Researcher: The target is the immunity protein Imm1 from Actinoplanes: MRGDSHYSRDHQLGAAMGAWAASRDSPIQTELDGPLDGDELQHIWMLTISGDHLEAVVTLFRGARAEVTVVWFSAKEDGVYTGRGTGLTPGRLTEMLEGIAVMERGGAAPAWLRPVAES

The starting minibinder has 65 residues: MTEKEIEVIEFFEGFYEDMFQYPLGPAFNGELTEEQIAENLDLFRRYQAKLDRLLRRFLEREAAD

Where does it sit?

Modeller: All structures and binding effects here are computed, not measured. Two binder helices lie across the target's strands, covering its Met46, Val57, Thr69, Val71 and Val80. The site also includes the target's acidic Glu31, Asp33, Glu55 and Asp78.

Researcher: Each round is compared with the parent sequence, the best design so far. What about L54S with F58W, in helix 2? Leu54 touches target Glu55, Val57, Thr69 and Val71, and Phe58 touches target Gly79 and Val80.

Modeller: Predicted binding is reduced, and no reliable bound arrangement emerges. Serine may leave a gap over the valines, or tryptophan may crowd its neighbours.

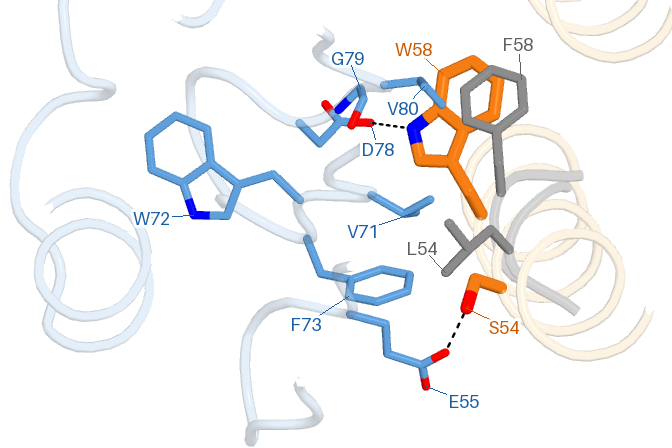
L54S and F58W near target Glu55, Val71 and Val80, with old side chains gray, new ones orange and target residues blue. Here and below, any dashes link polar atoms that lie close in one sampled model; only those that persist from model to model count as bonds in the text.

Researcher: And L54I alone, at that same patch?

Modeller: It reduces predicted binding and leaves the binder's placement uncertain. Isoleucine is just as hydrophobic but branches nearer the backbone, so shape probably matters here.

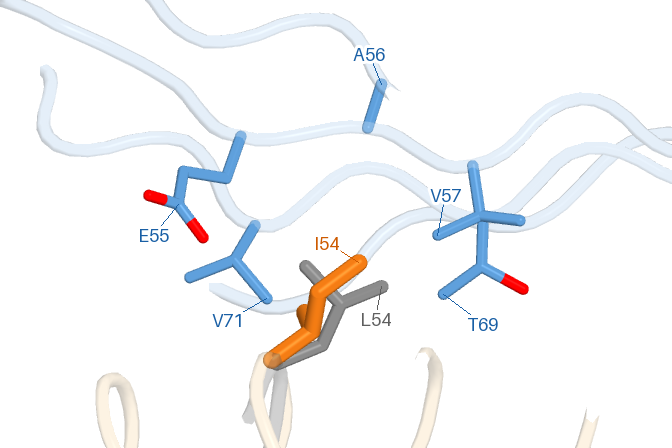
L54I beside target Val57, Thr69 and Val71.

Researcher: What if L54F comes with P26W, replacing the helix 1 proline that touches target Leu41?

Modeller: Predicted binding is greatly reduced, with no dependable model of the complex. Either aromatic ring could be too bulky for its position.

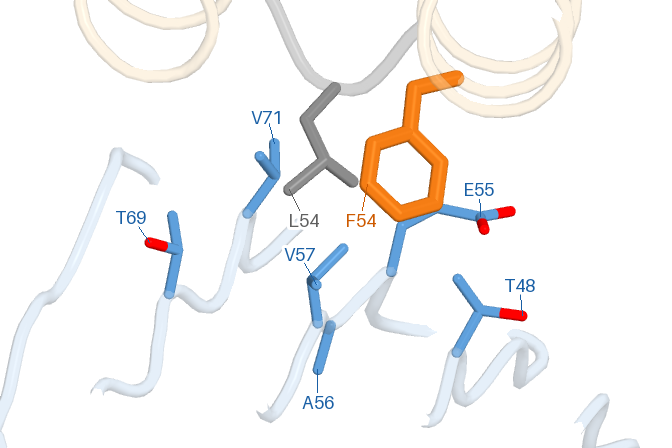
L54F among target Glu55, Val57 and Val71.

Researcher: In helix 1, Lys4 touches target Ala117, and Phe12 meets target Thr69 and Val80. What do K4D and F12Y do?

Modeller: They sharply reduce predicted binding, and the new contacts cannot be trusted. Aspartate might be repelled by nearby target acids, or tyrosine might bury an unpaired hydroxyl.

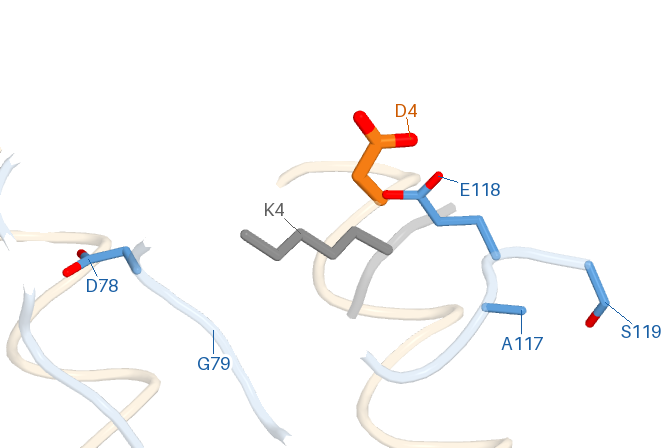
K4D near target Asp78, Ala117 and Glu118.

Researcher: How about Q36E with R57K, in helix 2? Gln36 grazes target Asp39, while Arg57 forms a salt bridge with target Glu55 and rests on target Phe73.

Modeller: Predicted binding is essentially unchanged. Lys57 keeps the bridge but loses the ring contact, and Glu36 sits against the like-charged target Asp39, apparently at little net cost.

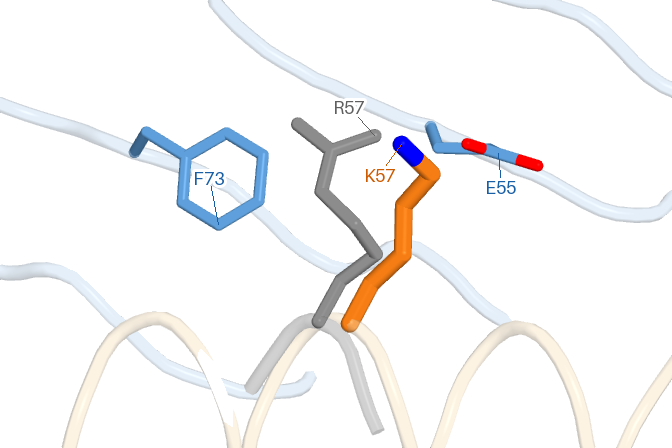
R57K beside target Glu55 and Phe73.

Researcher: And R57V with K50R? Binder Lys50 bridges to target Glu31 and Asp33, touches target Met46 and hydrogen-bonds to target Thr48.

Modeller: Again, predicted binding is about the same. Arg50 keeps those partners and adds a hydrogen bond to the backbone of target Glu31. The new valine touches target Glu55 and Phe73 without a salt bridge, suggesting that bridge is dispensable.

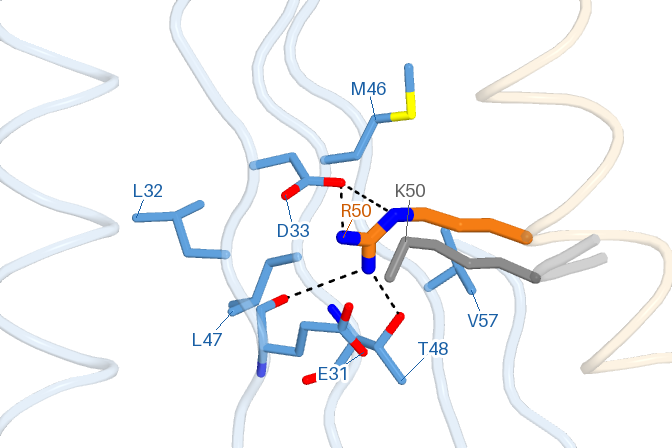
K50R among target Glu31, Asp33, Met46 and Thr48.

Researcher: Leu51, in helix 2, rests on target Val57. What does L51H do?

Modeller: Predicted binding is greatly improved, and this becomes the parent sequence. His51 touches the same valine, so its own contacts do not explain the gain. Elsewhere, binder Glu7 gains a hydrogen bond to the backbone of target Glu118, binder Tyr47 gains one to target Glu67, and binder Lys50 reaches target Val57, while binder Phe15 leaves target Glu67. The helices may settle slightly differently.

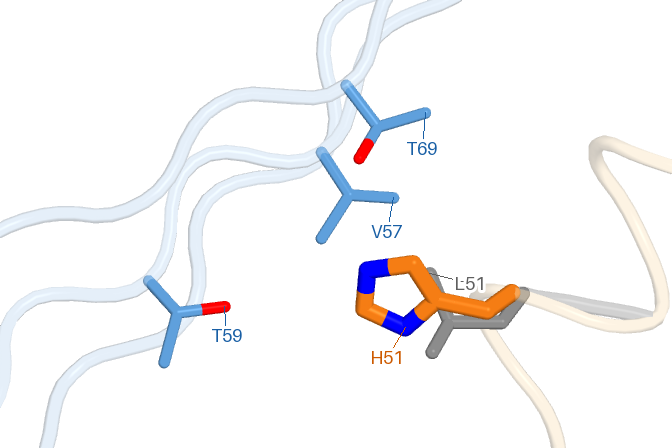
L51H near target Val57, Thr59 and Thr69.

Researcher: What about L43I with R57I? In helix 2, Leu43 touches target loop residues Leu36 and Ile44, and Arg57 still meets target Glu55 and Phe73.

Modeller: The pair improves predicted binding, so both are carried forward. The isoleucines keep those neighbours, without the salt bridge. Binder Phe15 regains target Glu67, and binder Glu39 meets target Gly38. Compact hydrophobic side chains may fit well here, though neither substitution can be credited alone.

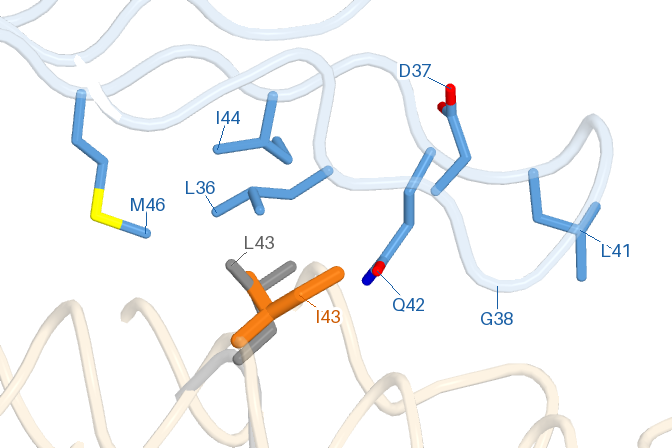
L43I beside target Leu36 and Ile44.

Researcher: And K50R with L54H? Lys50 now contacts target Asp33, Met46, Thr48 and Val57, and Leu54's patch includes target Ala56.

Modeller: Predicted binding is greatly reduced. Yet Arg50 adds a bridge to target Glu31, and His54 keeps its neighbours and hydrogen-bonds to the backbone of target Glu55, a residue binder Ile57 no longer touches. Since K50R is tolerated in an earlier round, a polar ring on the hydrophobic patch is the likelier cause.

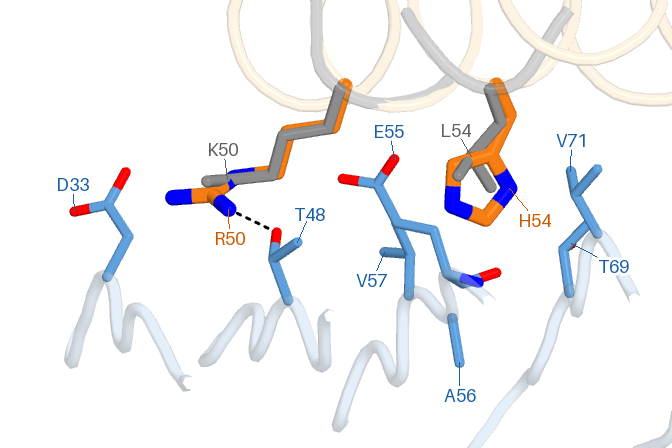
L54H and K50R near target Asp33, Glu55, Val57 and Val71.

Researcher: What of P23D with I43V? Pro23, in helix 1, has no consistent partner, and Ile43 touches target Leu36 and Ile44.

Modeller: They leave predicted binding roughly unchanged. Asp23 bridges to target Arg65 and touches target Phe61, while Val43 adds target Asp37. Lost contacts with target Gly38 and Asp39 may offset this.

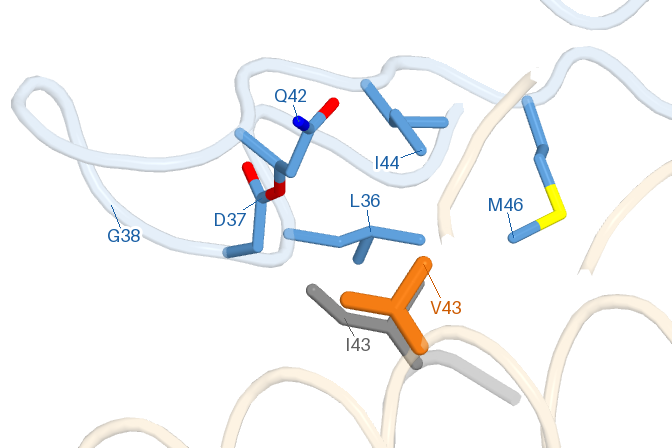
I43V near target Leu36, Asp37 and Ile44.

Researcher: Binder Tyr47 lies on target Met46 and Thr59, and Leu54 on its usual patch. How do Y47M and L54R fare?

Modeller: Predicted binding is severely reduced, and the binder has no convincing placement. Burying a charge against valines is probably costly, though losing the tyrosine ring could contribute.

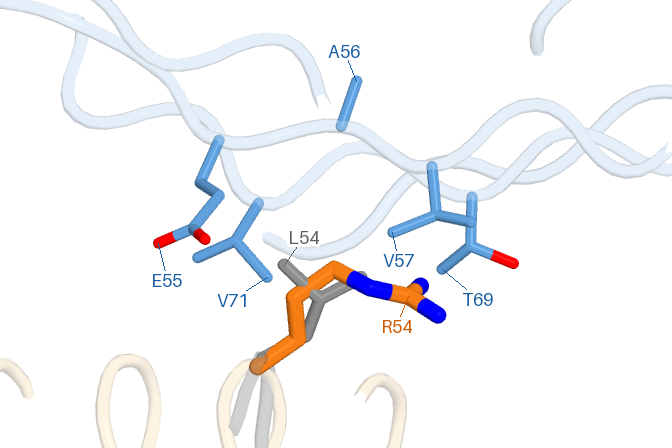
L54R among target Glu55, Val57 and Val71.

Researcher: What about P23L with D65K? Pro23 lacks a steady contact, and the binder's terminal Asp65 lies near target Asp78.

Modeller: Together they greatly improve predicted binding and join the parent sequence. Leu23 rests against target Gln42, and Lys65 forms a salt bridge with target Asp78. Binder Tyr22 gains target Phe61, while binder Lys50 loses its hydrogen bond to target Thr48. Turning repulsion into attraction and adding packing could both help.

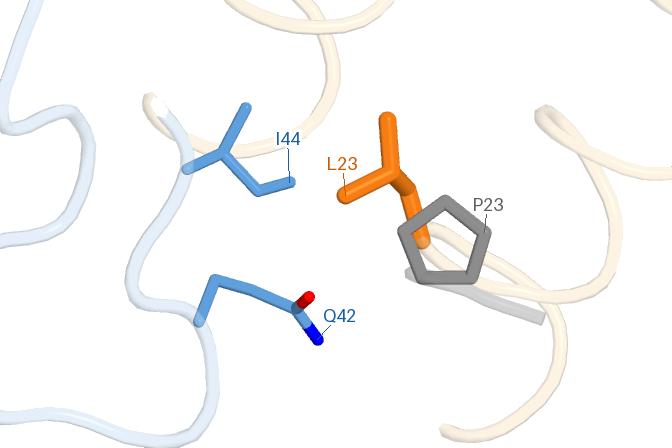
P23L beside target Gln42 and Ile44.

Researcher: And Y22E with A49R? Tyr22 hydrogen-bonds to target Gln42 and touches target Phe61, whereas Ala49, in helix 2, has no regular partner.

Modeller: Predicted binding holds about level. Glu22 trades those contacts for a bridge to target Arg65, perhaps an even exchange, and Arg49 makes no lasting contact.

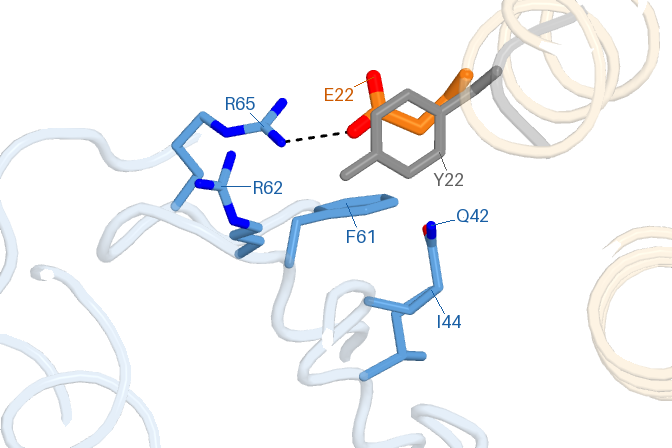
Y22E near target Gln42, Phe61 and Arg65.

Researcher: Binder Lys4 now hydrogen-bonds to the backbone of target Asp78, and binder Arg46 bridges to target Asp33. What follows from K4L with R46I?

Modeller: There is little change in predicted binding. Leu4 touches target Ala117, and Ile46 meets target Leu36 and Met46. Hydrophobic packing seems to compensate for the lost polar contacts.

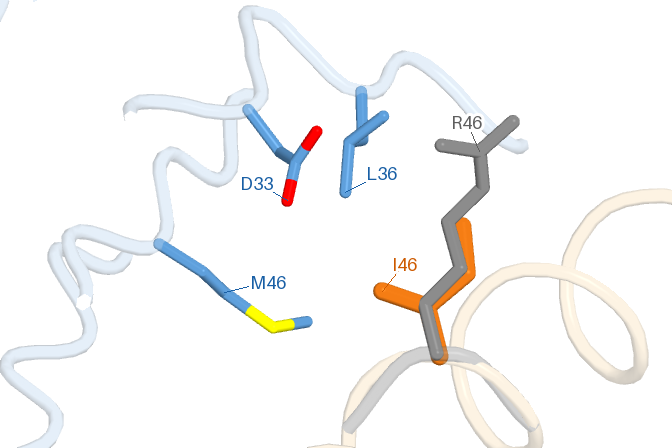
R46I beside target Asp33, Leu36 and Met46.

Researcher: How about E7Q with F58P? Glu7 touches target Ala117, and Phe58 covers target Val71 and Val80.

Modeller: Predicted binding is strongly reduced. Gln7 keeps its contact, but Pro58 only brushes target Val71, and binder Tyr47 loses target Thr59. Proline is the likelier cause, since it removes the aromatic ring and can distort helix 2.

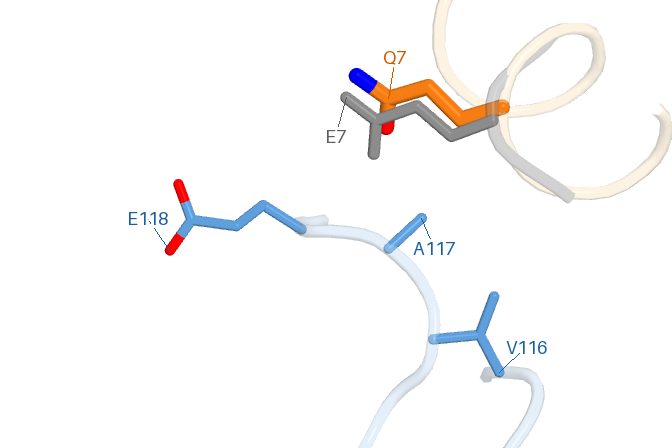
E7Q near target Val116, Ala117 and Glu118.

Researcher: And N40K with I57K? Asn40, in helix 2, skims target Gln42, and Ile57 touches target Glu55 and Phe73.

Modeller: Predicted binding stays much the same. Lys40 bridges to target Asp37 and Asp39 and hydrogen-bonds to target Gln42. Lys57 bridges to target Glu55 but leaves the ring. These charge pairs may barely repay the cost of shedding water.

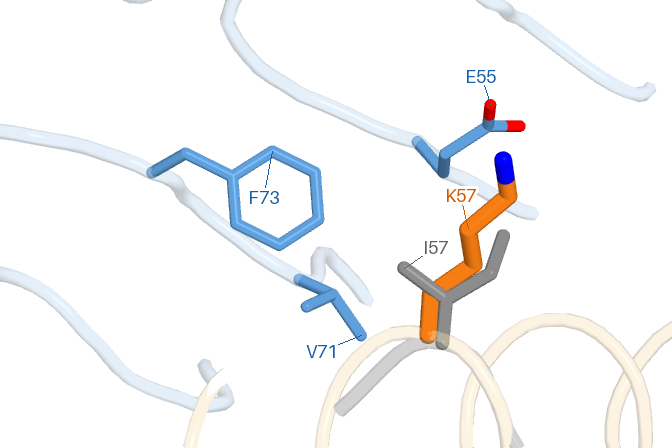
I57K beside target Glu55 and Phe73.

Researcher: What if that asparagine changes through N40I, alongside F15D? In helix 1, Phe15 lies against target Glu67.

Modeller: The result is nearly unchanged predicted binding. Asp15 sits near that like charge, Ile40 grazes target Gly38 and Asp39, and the binder loses its Arg46 salt bridge and Tyr47 hydrogen bond. The contacts do not explain this tolerance.

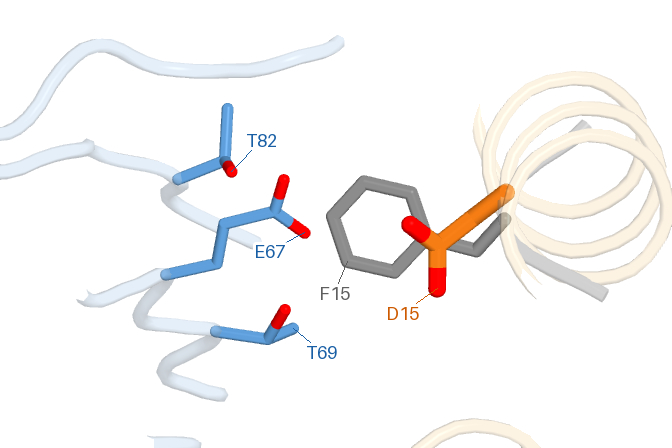
F15D near target Glu67, Thr69 and Thr82.

Researcher: What about V8E with I57R? Val8, in helix 1, touches target Val80, and Ile57 still meets target Glu55 and Phe73.

Modeller: Predicted binding is reduced. Glu8 hydrogen-bonds to the backbone of target Val80 and reaches target Val116, while Arg57 restores its salt bridge. Placing a carboxylate against two valines may cost more than those bonds return.

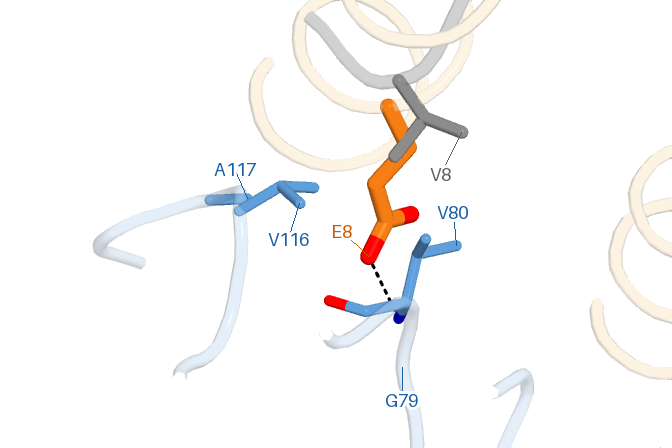
V8E beside target Val80 and Val116.

Researcher: Binder Arg61, late in helix 2, leans on target Phe73. What does R61E do?

Modeller: It leaves predicted binding effectively unchanged. Glu61 touches the same ring, so charge seems to matter little here.

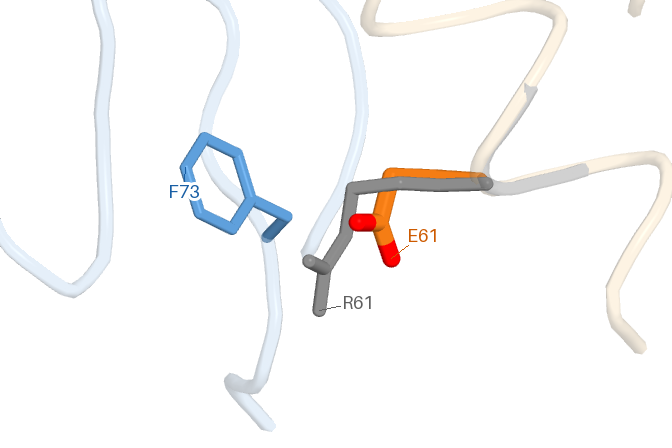
R61E beside target Phe73.

Researcher: Which design is best overall?

Modeller: The one carrying P23L, L43I, L51H, R57I and D65K, with predicted binding greatly improved over the start: MTEKEIEVIEFFEGFYEDMFQYLLGPAFNGELTEEQIAENLDIFRRYQAKHDRLLRIFLEREAAK

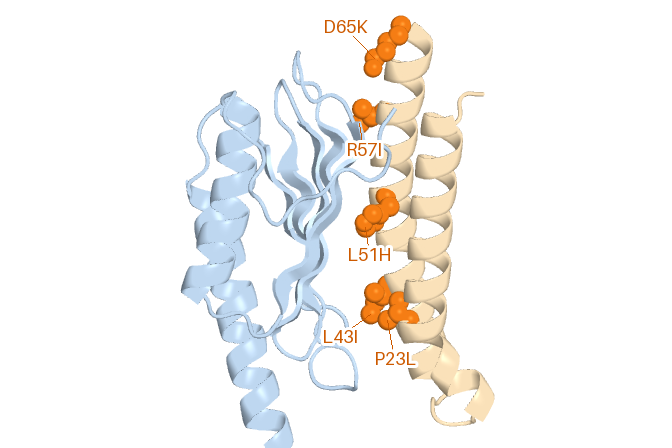
The final complex, with the target pale blue, the binder pale orange and side chains that differ from the start as orange spheres.

Researcher: What does this target want from a binder?

Modeller: The predictions favor a closely fitted hydrophobic centre, with binder Leu54 over target Val57, Thr69 and Val71, and binder Val8, Phe12 and Phe58 around target Val80. They favor histidine over leucine at binder position 51, with Tyr47 retained nearby. At the edges, they favor Ile43 with Ile57, and Leu23 with a Lys65 that faces target Asp78, though each is supported only as a pair.

Binder positions 22, 40, 46 and 61 appear permissive, and extra salt bridges often bring no predicted gain. Above all, the predictions argue against replacing Leu54, since every variant that does so fares worse, even with isoleucine. Less directly, they discourage acids at binder positions 4 and 8, tyrosine at 12 and proline at 58.